# Mutating an antibody Fv against an Actinomycetes integrase

Target, an integrase from Actinomycetes (possibly one domain; residues unprefixed): MTNHQPDADPDATIARTAVYEYLTARSEHWRQLAIATHDGDRQAIYHAAENRLTRWREQGTLDSWVANDVLEAAKQNAAREHSEALATPVGSAVSEAAVQRVQAIRRWCRAQGYVLSDDVTEGE

Starting Fv (heavy chain H: and light chain L:, each numbered sequentially): VH: EVKLLESGPGLVQPSQTLSLTCTVSGFSLTDYGVSWVRQPPGKGLEWIAAIWYDGIKLYNSALKSRLSINRDTSKSQVFLKMNSLQTEDTAIYFCTRIRSGFPFEYWGPGTMVTVSS VL: DIQMTQSPPSLSASLGDKVTITCQASQDISIYLAWYQQKPGKAPRQLIRYASLLALGTPSRFSGSGSGRDFSFSISNVASEDIASYYCLQSYILYTFGAGTKLEIK

Folding the sequences together gives this model.
């Protein structure tokens, strides 16, 4: 459920949306493969994905490796949107918005205290 | 630019096997899956089969016994075979790109298949 | 298999109207529902994914809502270019389209 109260941190709004979409898509992927094919090993992977989504919805918490995966997925989505938007009249605006979402997610992850792979590599 | 293009025989006879090819460009089959959807003239959409980016195959349960989906990732092609064709298999056949979170996002123009003696 | 019941099967509207189309799933499908537009002789186009998220390039006058079993799709300020058939798609277990809704402008 979306909260109507103004949030002083627009980065948090963007990041929480990205986290929810990422976890929802992971659950969708493994459910389709596990339940539809009745594969017990895939069912265990699906249940783990569902547990992470439930934990997020109920507690708003992630393991640091999940936060890194969210950021990496956002980078891949930005690259894809850039490549696919070049064929459209609004391509530069779409590309800029995608970059801004990646930066908002990165700032939010840092503010939460997650250790990001980019920070360890780039800080050197 | 993402593109999908279907190719197939057009006219086939009952009891024969349908072979369709979806040729894709602008993305890799190792990153995205492809699904087949058909539409009989004047009717709604019906999902047929899908193959995921990792090669896992999904089939419409009512059609599964007649279907086979395969791919060649190096040629950017996905193949659909449907055995034992009947006149009610007459439809436009579309291929479309799938990924979790983005079901059936890009579509080919479709290819008409008519099953008639 | 999951059944999708889409209503109404056809709809006639005046320019500028707001129209609403519904889909009901035979079981809880969470938010795994998308909406598609198909103009005559053309391939379908995705408008909405995850029940309420606009696909890239979808005008803001289109909206979707719902979760669980009951879903709604609305067009505010209907325009002549909205003449099309509209389909819901569930993606929770395999894939099932609704039967479609044909929108006409009177």
């Amino acid at each position: 459920m979306t909260n109507h109260q103004p949030d002083a941190d627009p980065d948090a709004t963007i990041a929480r949306t990205a986290v929810y979409e990422y976890l929802t898509a992971r659950s969708e992927h493994w459910r389709q493969l596990a339940i539809a094919t009745h594969d017990g090993d895939r069912q265990a992977i699906y249940h783990a994905a569902e547990n992470r989504l439930t934990r997020w919805r109920e507690q708003g918490t992630l393991d640091s490796w999940v936060a890194n995966d969210v950021l990496e997925a956002a980078k891949q989505n930005a690259a894809r949107e850039h490549s696919e938007a070049l064929a459209t009249p609004v391509g530069s605006a779409v590309s800029e918005a995608a970059v801004q979402r990646v930066q908002a997610i990165r700032r939010w992850c840092r503010a939460q205290g997650y250790v990001l792979s980019d920070d360890v590599t780039e800080g050197e | 630019e993402v593109k999908l293009l279907e190719s197939g025989p057009g006219l086939v006879q009952p009891s024969q096997t349908l072979s369709l090819t979806c040729t894709v460009s602008g993305f890799s089959l190792t990153d995205y899956g492809v699904s087949w959807v058909r539409q009989p003239p004047g009717k709604g959409l019906e999902w047929i089969a899908a193959i995921w980016y990792d090669g896992i195959k999904l089939y419409n349960s009512a059609l599964k016994s007649r279907l086979s989906i395969n791919r060649d990732t190096s040629k950017s092609q996905v193949f659909l075979k449907m055995n034992s064709l009947q006149t009610e298999d007459t439809a436009i056949y579309f291929c479309t790109r799938i990924r979790s979170g983005f079901p059936f996002e890009y579509w080919g123009p479709g290819t008409m298949v008519t099953v008639s003696s | 298999d999951i059944q999708m019941t889409q209503s109404p099967p056809s709809l006639s509207a005046s320019l500028g109207d707001k129209v609403t189309i519904t889909c009901q799933a035979s079981q809880d499908i969470s938010i795994y529902l998308a909406w598609y537009q198909q103009k005559p002789g053309k391939a379908p186009r995705q408008l909405i994914r995850y029940a309420s998220l606009l696909a890239l390039g979808t005008p803001s006058r289109f909206s979707g809502s719902g979760s669980g079993r009951d879903f709604s799709f609305s067009i505010s300020n209907v325009a002549s270019e909205d003449i099309a058939s509209y389909y819901c798609l569930q993606s929770y277990i395999l894939y099932t389209f609704g039967a479609g809704t044909k929108l006409e402008i009177k």

Every structure and binding effect described here was predicted by computation, not measured.

## L:Tyr32Lys and L:Tyr50Phe

L:Tyr32 in CDR-L1 lay against Thr24, Glu28 and Arg31 and hydrogen-bonded to the Thr24 backbone. L:Tyr50 in CDR-L2 touched Thr24 and hydrogen-bonded to Glu28 and the Ala25 backbone. The calculation strongly disfavored replacing both. The mutant could not be placed reliably, perhaps because it had lost a ring and both hydroxyls.

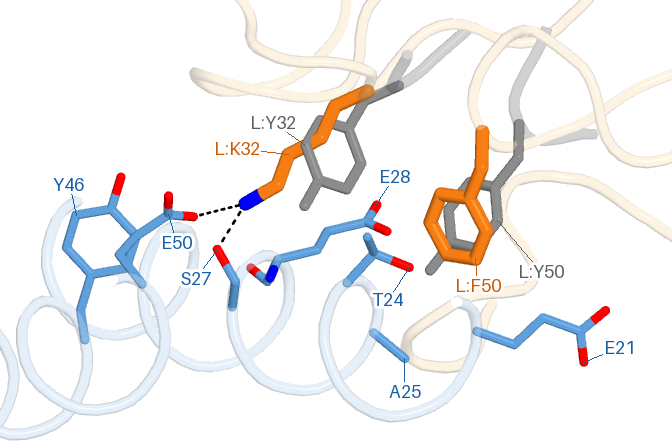
L:Tyr32Lys and L:Tyr50Phe near Thr24, Ala25 and Glu28, with old side chains gray, new ones orange and target residues blue. Only one of the repeated predictions is pictured each time, with dashes for its possible hydrogen bonds; the text counts only contacts that most of the models share.

## L:Leu53Glu

L:Leu53 in CDR-L2 rested on Glu21. The predicted effect of glutamate was strongly negative. No dependable complex emerged, but repulsion between neighboring carboxylates is a likely cause.

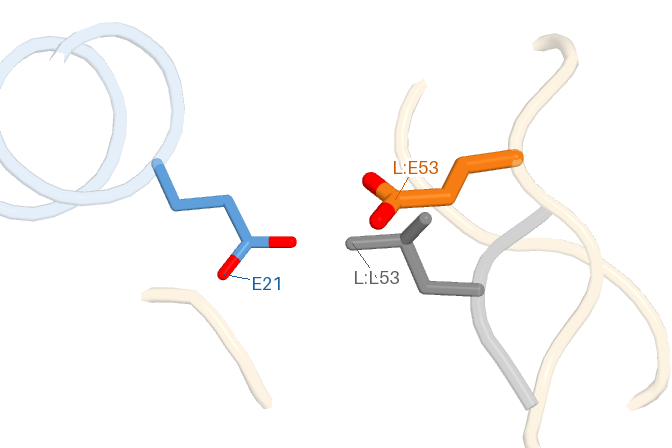
L:Leu53Glu beside Glu21.

## H:Ser100Gln and L:Arg49Phe

H:Ser100 in CDR-H3 nestled among Ala25, Glu28 and His29, bonding to the His29 backbone, while framework L:Arg49 formed a salt bridge with Glu21. This pair was heavily disfavored by the calculation. Its binding mode was uncertain; crowding at the serine site or loss of the salt bridge could have been responsible.

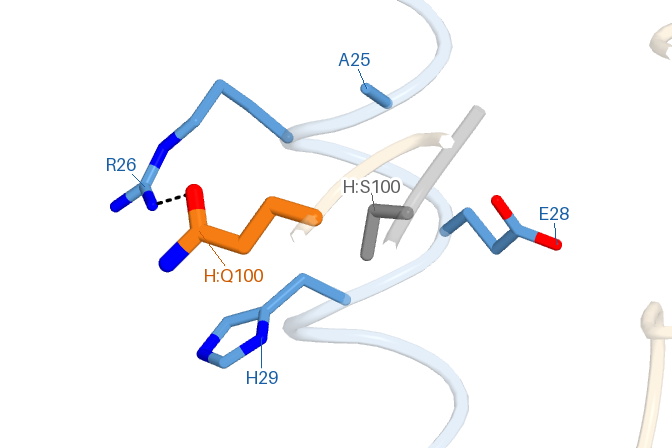
H:Ser100Gln near Ala25, Glu28 and His29.

## L:Tyr50Met

This mutant changed only L:Tyr50, the partner of Thr24, Ala25 and Glu28. The predicted effect was negative. The model settled on no clear arrangement, and methionine presumably replaced neither the flat ring nor its hydrogen bonds.

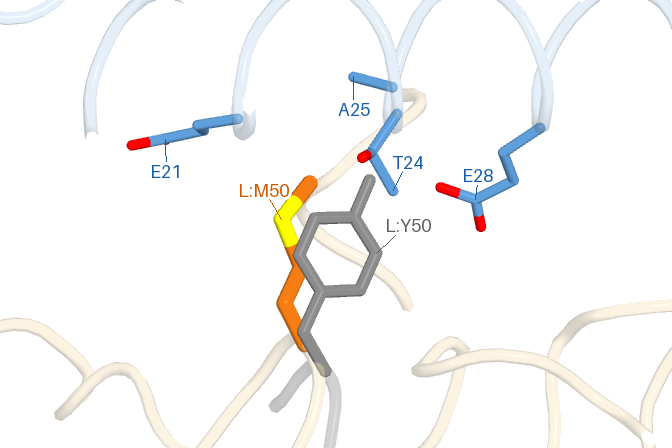
L:Tyr50Met near Thr24, Ala25 and Glu28.

## H:Gly33Ala

H:Gly33 in CDR-H1 had no consistent contact with the target. The calculation favored alanine, and this mutant became the working design. Alanine made no steady contact either, while H:Trp52 left Gln32 and H:Glu105 lost its salt bridge to Arg80. The contacts did not explain the gain, though a methyl group may have stiffened the loop.

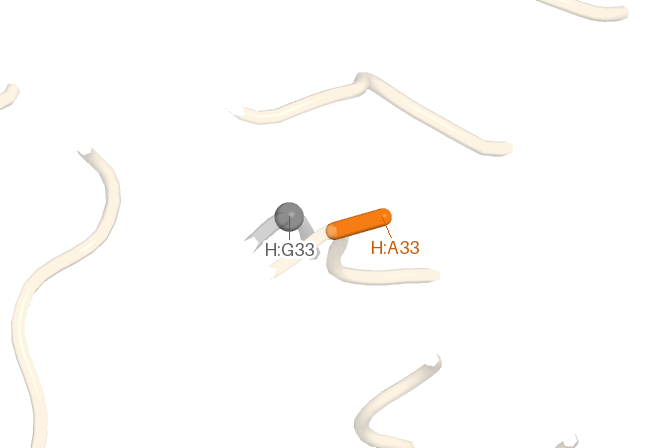
H:Gly33Ala, with no target residue close enough to draw.

## L:Tyr50Phe and L:Leu94Gly

L:Tyr50 now also touched Glu21, and L:Leu94 in CDR-L3 bonded to Gln32 through its backbone. Together the mutations had a negative predicted effect. Glycine kept the Gln32 bond, whereas phenylalanine touched Thr24 and Ala25 without the tyrosine's hydrogen bonds. That loss was a plausible cause, as was a more flexible CDR-L3.

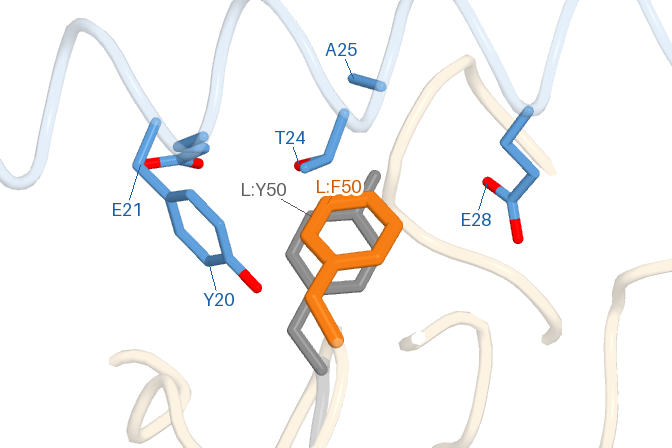
L:Tyr50Phe near Thr24, Ala25 and Glu28.

## H:Asp54Glu and H:Phe104Lys

H:Asp54 in CDR-H2 only grazed Leu33, and H:Phe104 in CDR-H3 had no lasting target contact. The predicted effect was positive, so both mutations entered the working design. The longer H:Glu54 hydrogen-bonded to His29, as H:Tyr53 had done before, and H:Lys104 brought a positive charge near Glu84. H:Gly101 and H:Phe102 also engaged Asn77. Either mutation could have supplied the benefit.

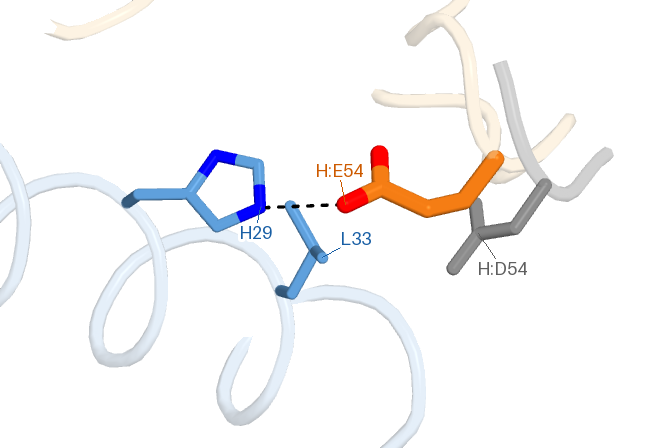
H:Asp54Glu near His29 and Leu33.

## L:Leu56Ile and L:Tyr92Asn

L:Leu56 in CDR-L2 brushed Arg101, and L:Tyr92 in CDR-L3 lay against Arg31, hydrogen-bonding through both backbone and side chain. The calculation disfavored this mutant by a wide margin. Isoleucine lost the faint contact, but asparagine kept the Arg31 interactions, leaving the penalty largely unexplained. An amide may have been a poor substitute for a ring beside arginine.

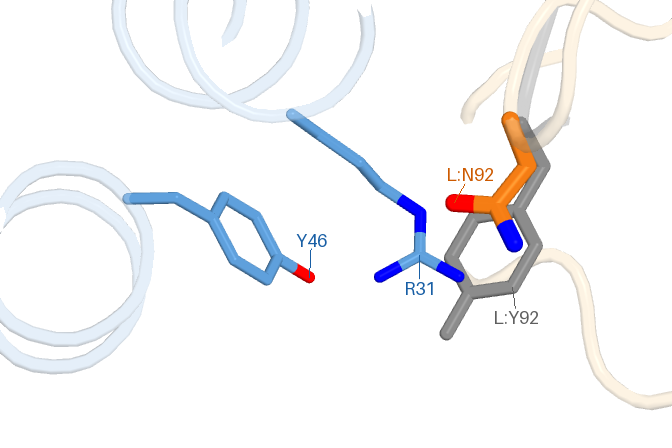
L:Tyr92Asn near Arg31 and Tyr46.

## L:Ser91His

L:Ser91 in CDR-L3 touched and hydrogen-bonded to Glu28, and its backbone bonded to Gln32. Histidine had a large negative predicted effect. It preserved those interactions, but H:Ser100 lost contacts with Ala25 and His29, and L:Tyr50 left Ala25. The bulkier ring probably displaced its neighbors from the helix.

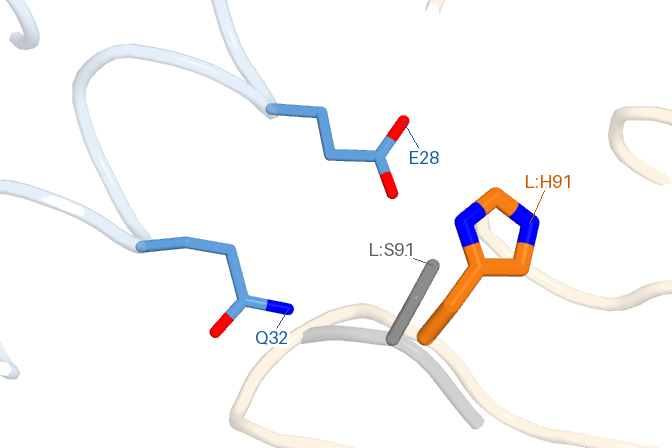
L:Ser91His near Glu28 and Gln32.

## H:Tyr53Ile

H:Tyr53 in CDR-H2 leaned on His29. Isoleucine was disfavored by the calculation. It made no steady target contact, and the bond from H:Glu54 to His29 also disappeared, suggesting that the ring had helped hold the loop against the histidine.

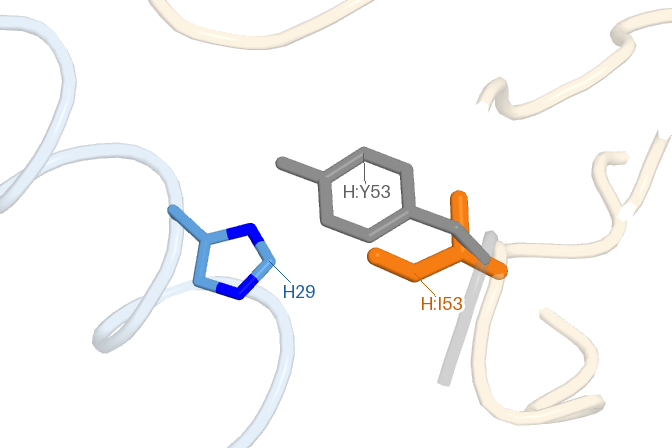
H:Tyr53Ile beside His29.

## H:Phe102Val and H:Pro103Ile

In CDR-H3, H:Phe102 covered Asn77, Arg80 and Glu81, while H:Pro103 skimmed Glu21 and Asn77. The predicted effect came out negative. Valine retained only Arg80, and isoleucine made glancing contacts with Glu21, Glu81 and Arg101. Reduced coverage or loss of the proline's rigidity could account for this.

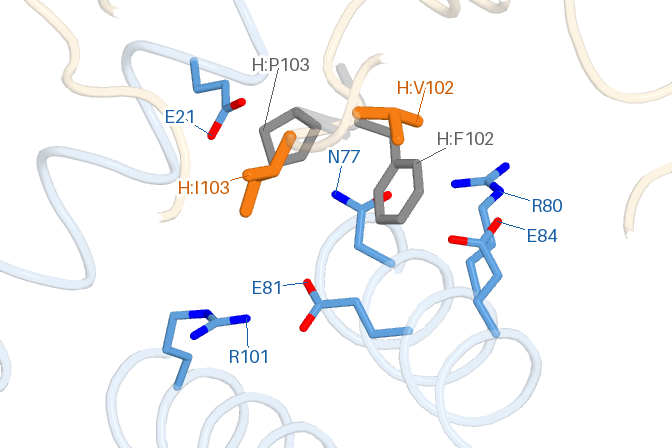
H:Phe102Val and H:Pro103Ile near Glu21, Asn77, Arg80 and Glu81.

## H:Phe102Leu and H:Tyr106Asp

H:Phe102, over Asn77, Arg80 and Glu81, was changed along with H:Tyr106, which touched and hydrogen-bonded to Glu84 from the end of CDR-H3. This combination was strongly disfavored by the calculation. Leucine scarcely reached Asn77 and Arg80, and aspartate lost hold of the target. Poorer packing and an acid near Glu84 may both have contributed.

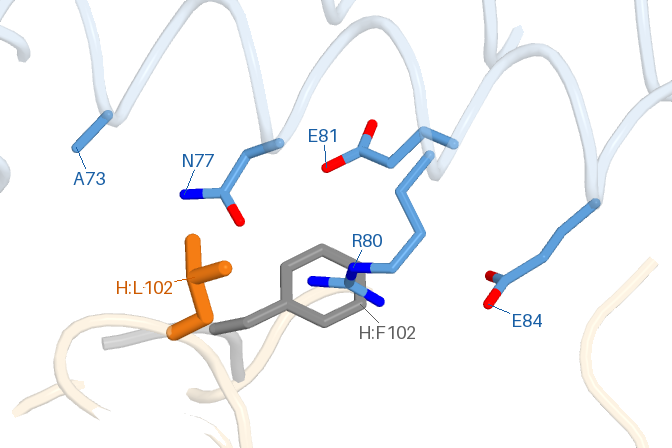
H:Phe102Leu near Asn77, Arg80 and Glu81.

## L:Tyr92Arg

L:Tyr92, which flanked and hydrogen-bonded to Arg31, was next mutated alone. The predicted effect was sharply negative. No trustworthy complex resulted; the new arginine would probably have repelled Arg31 while giving up the aromatic contact.

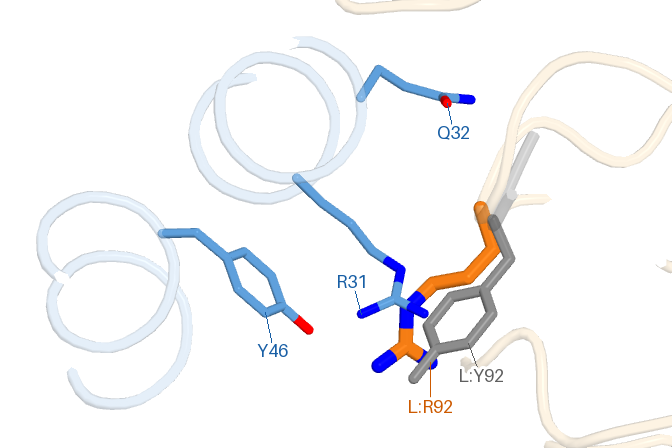
L:Tyr92Arg laid onto the earlier design's pose, near Arg31, Gln32 and Tyr46.

## H:Tyr106Ile and L:Ile31Val

H:Tyr106 contacted and hydrogen-bonded to Glu84, and L:Ile31 in CDR-L1 sat on Thr24. The calculation favored the pair, which joined the working design. H:Ile106 only brushed Glu84, L:Val31 lightly touched Tyr20, Thr24 and Arg57, and L:Leu56 gained a contact with Glu81. These contacts offered no clear explanation and singled out neither mutation, but the tyrosine's bond to Glu84 was evidently dispensable.

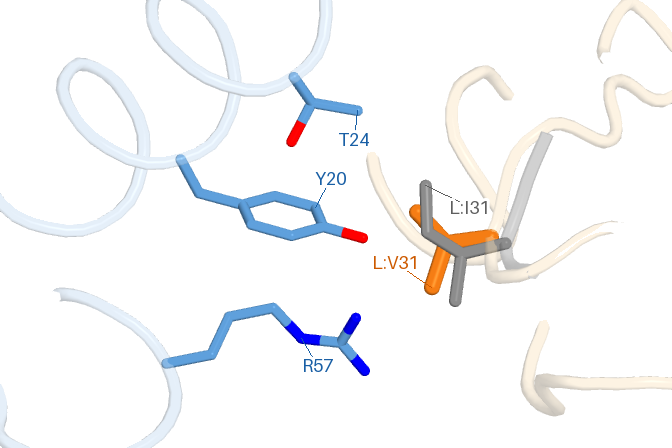
L:Ile31Val near Tyr20, Thr24 and Arg57.

## H:Pro103Gly and L:Tyr50Phe

H:Pro103 now rested on Glu21. L:Tyr50 spanned Tyr20, Thr24, Ala25 and Glu28, with a hydrogen bond to Glu28 and a backbone bond to Tyr20. A large negative effect was predicted for this mutant. Phenylalanine kept the packing and backbone bond but lost the Glu28 hydrogen bond, and glycine left Glu21. H:Ser100 also came away from Ala25 and His29, so both loops may have lost their grip.

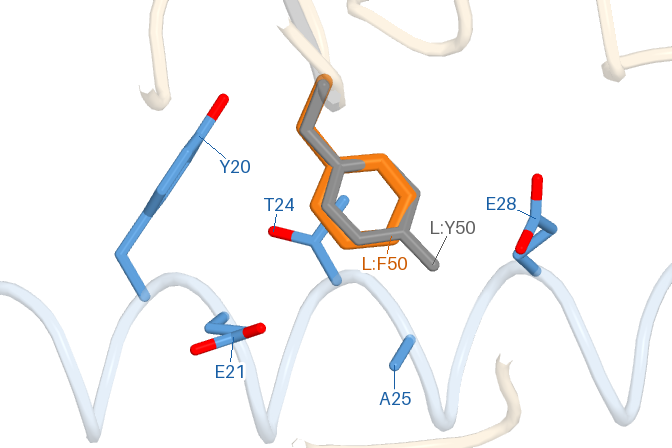
L:Tyr50Phe near Tyr20, Thr24, Ala25 and Glu28.

## H:Pro103Gly

Here only H:Pro103, the contact for Glu21, was replaced. The calculation disfavored it, though less than the preceding pair, which suggested an added cost for removing the L:Tyr50 hydroxyl. The glycine backbone bonded to Asn77, but H:Gly101 lost its own bond there and H:Phe102 left Arg80. Proline had probably held CDR-H3 in shape.

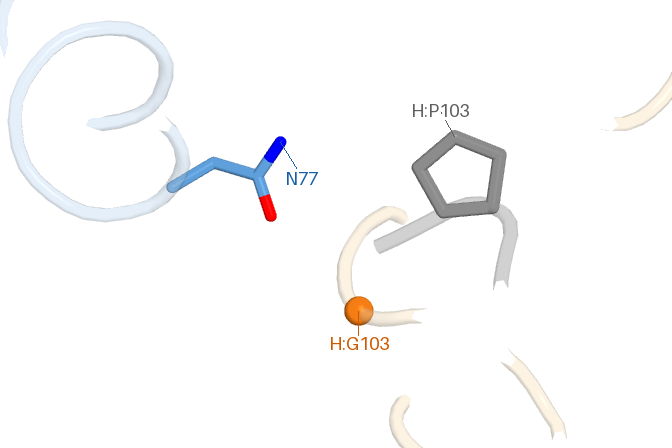
H:Pro103Gly near Asn77, with the old binder laid onto the new pose.

## L:Tyr50Leu

L:Tyr50 still lay along Tyr20, Thr24, Ala25 and Glu28, bonding to the first and last. For leucine, the predicted effect was negative. It touched only Glu21 and Thr24 and made neither hydrogen bond. As with methionine, an aliphatic side chain apparently could not provide both broad coverage and a partner for Glu28.

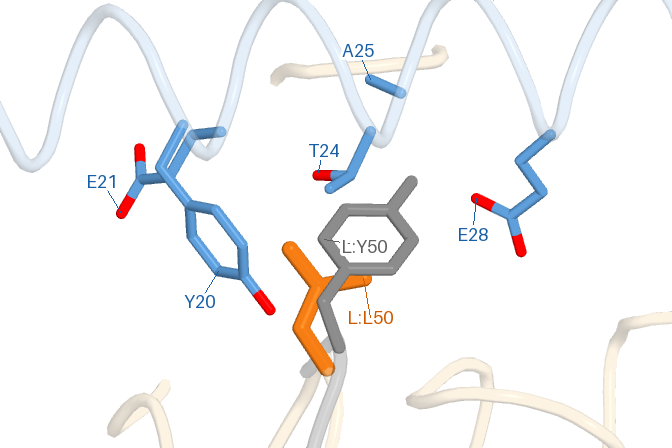
L:Tyr50Leu near Tyr20, Glu21, Thr24 and Glu28.

## The final design and what the target wants

The best design carried H:Gly33Ala, H:Asp54Glu, H:Phe104Lys, H:Tyr106Ile and L:Ile31Val. The calculation strongly favored it over the start and modelled its interface with confidence.

Final sequence: VH: EVKLLESGPGLVQPSQTLSLTCTVSGFSLTDYAVSWVRQPPGKGLEWIAAIWYEGIKLYNSALKSRLSINRDTSKSQVFLKMNSLQTEDTAIYFCTRIRSGFPKEIWGPGTMVTVSS VL: DIQMTQSPPSLSASLGDKVTITCQASQDISVYLAWYQQKPGKAPRQLIRYASLLALGTPSRFSGSGSGRDFSFSISNVASEDIASYYCLQSYILYTFGAGTKLEIK

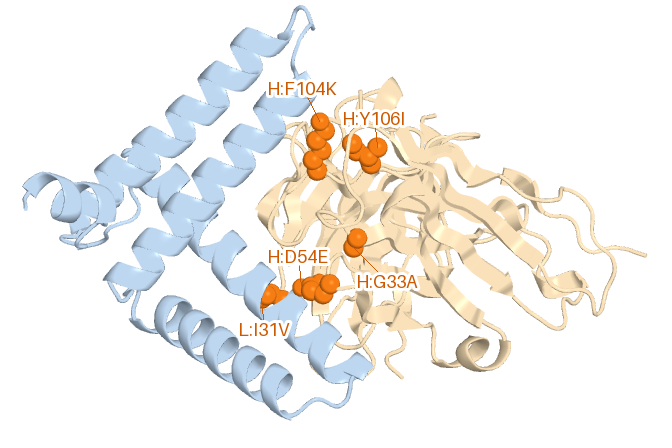
The final complex, with the target pale blue, the binder pale orange and side chains that differ from the start as orange spheres.

Along the helix from Tyr20 to Ala36, the predictions favored aromatic side chains: L:Tyr50 with its hydroxyl on Glu28, L:Tyr92 against Arg31 and H:Tyr53 against His29. Among them, a small serine suited L:91. Mutations at L:Tyr32 and H:Ser100 were tested only alongside others, but those results also supported keeping them.

On the helix from Asn77 to Glu84, the calculation favored an aromatic H:Phe102 with a rigid H:Pro103 beside it. In the final model, H:Arg97 and H:Lys104 formed salt bridges with Glu84, L:Arg49 paired with Glu21, and H:Glu54 bonded to His29. The predicted gains came from positions that had little target contact or sat at the interface's edge.

The predictions argued against like charges facing Glu21 or Arg31, extra bulk at L:91, glycine at H:103, and giving up the central rings or the L:Tyr50 hydroxyl.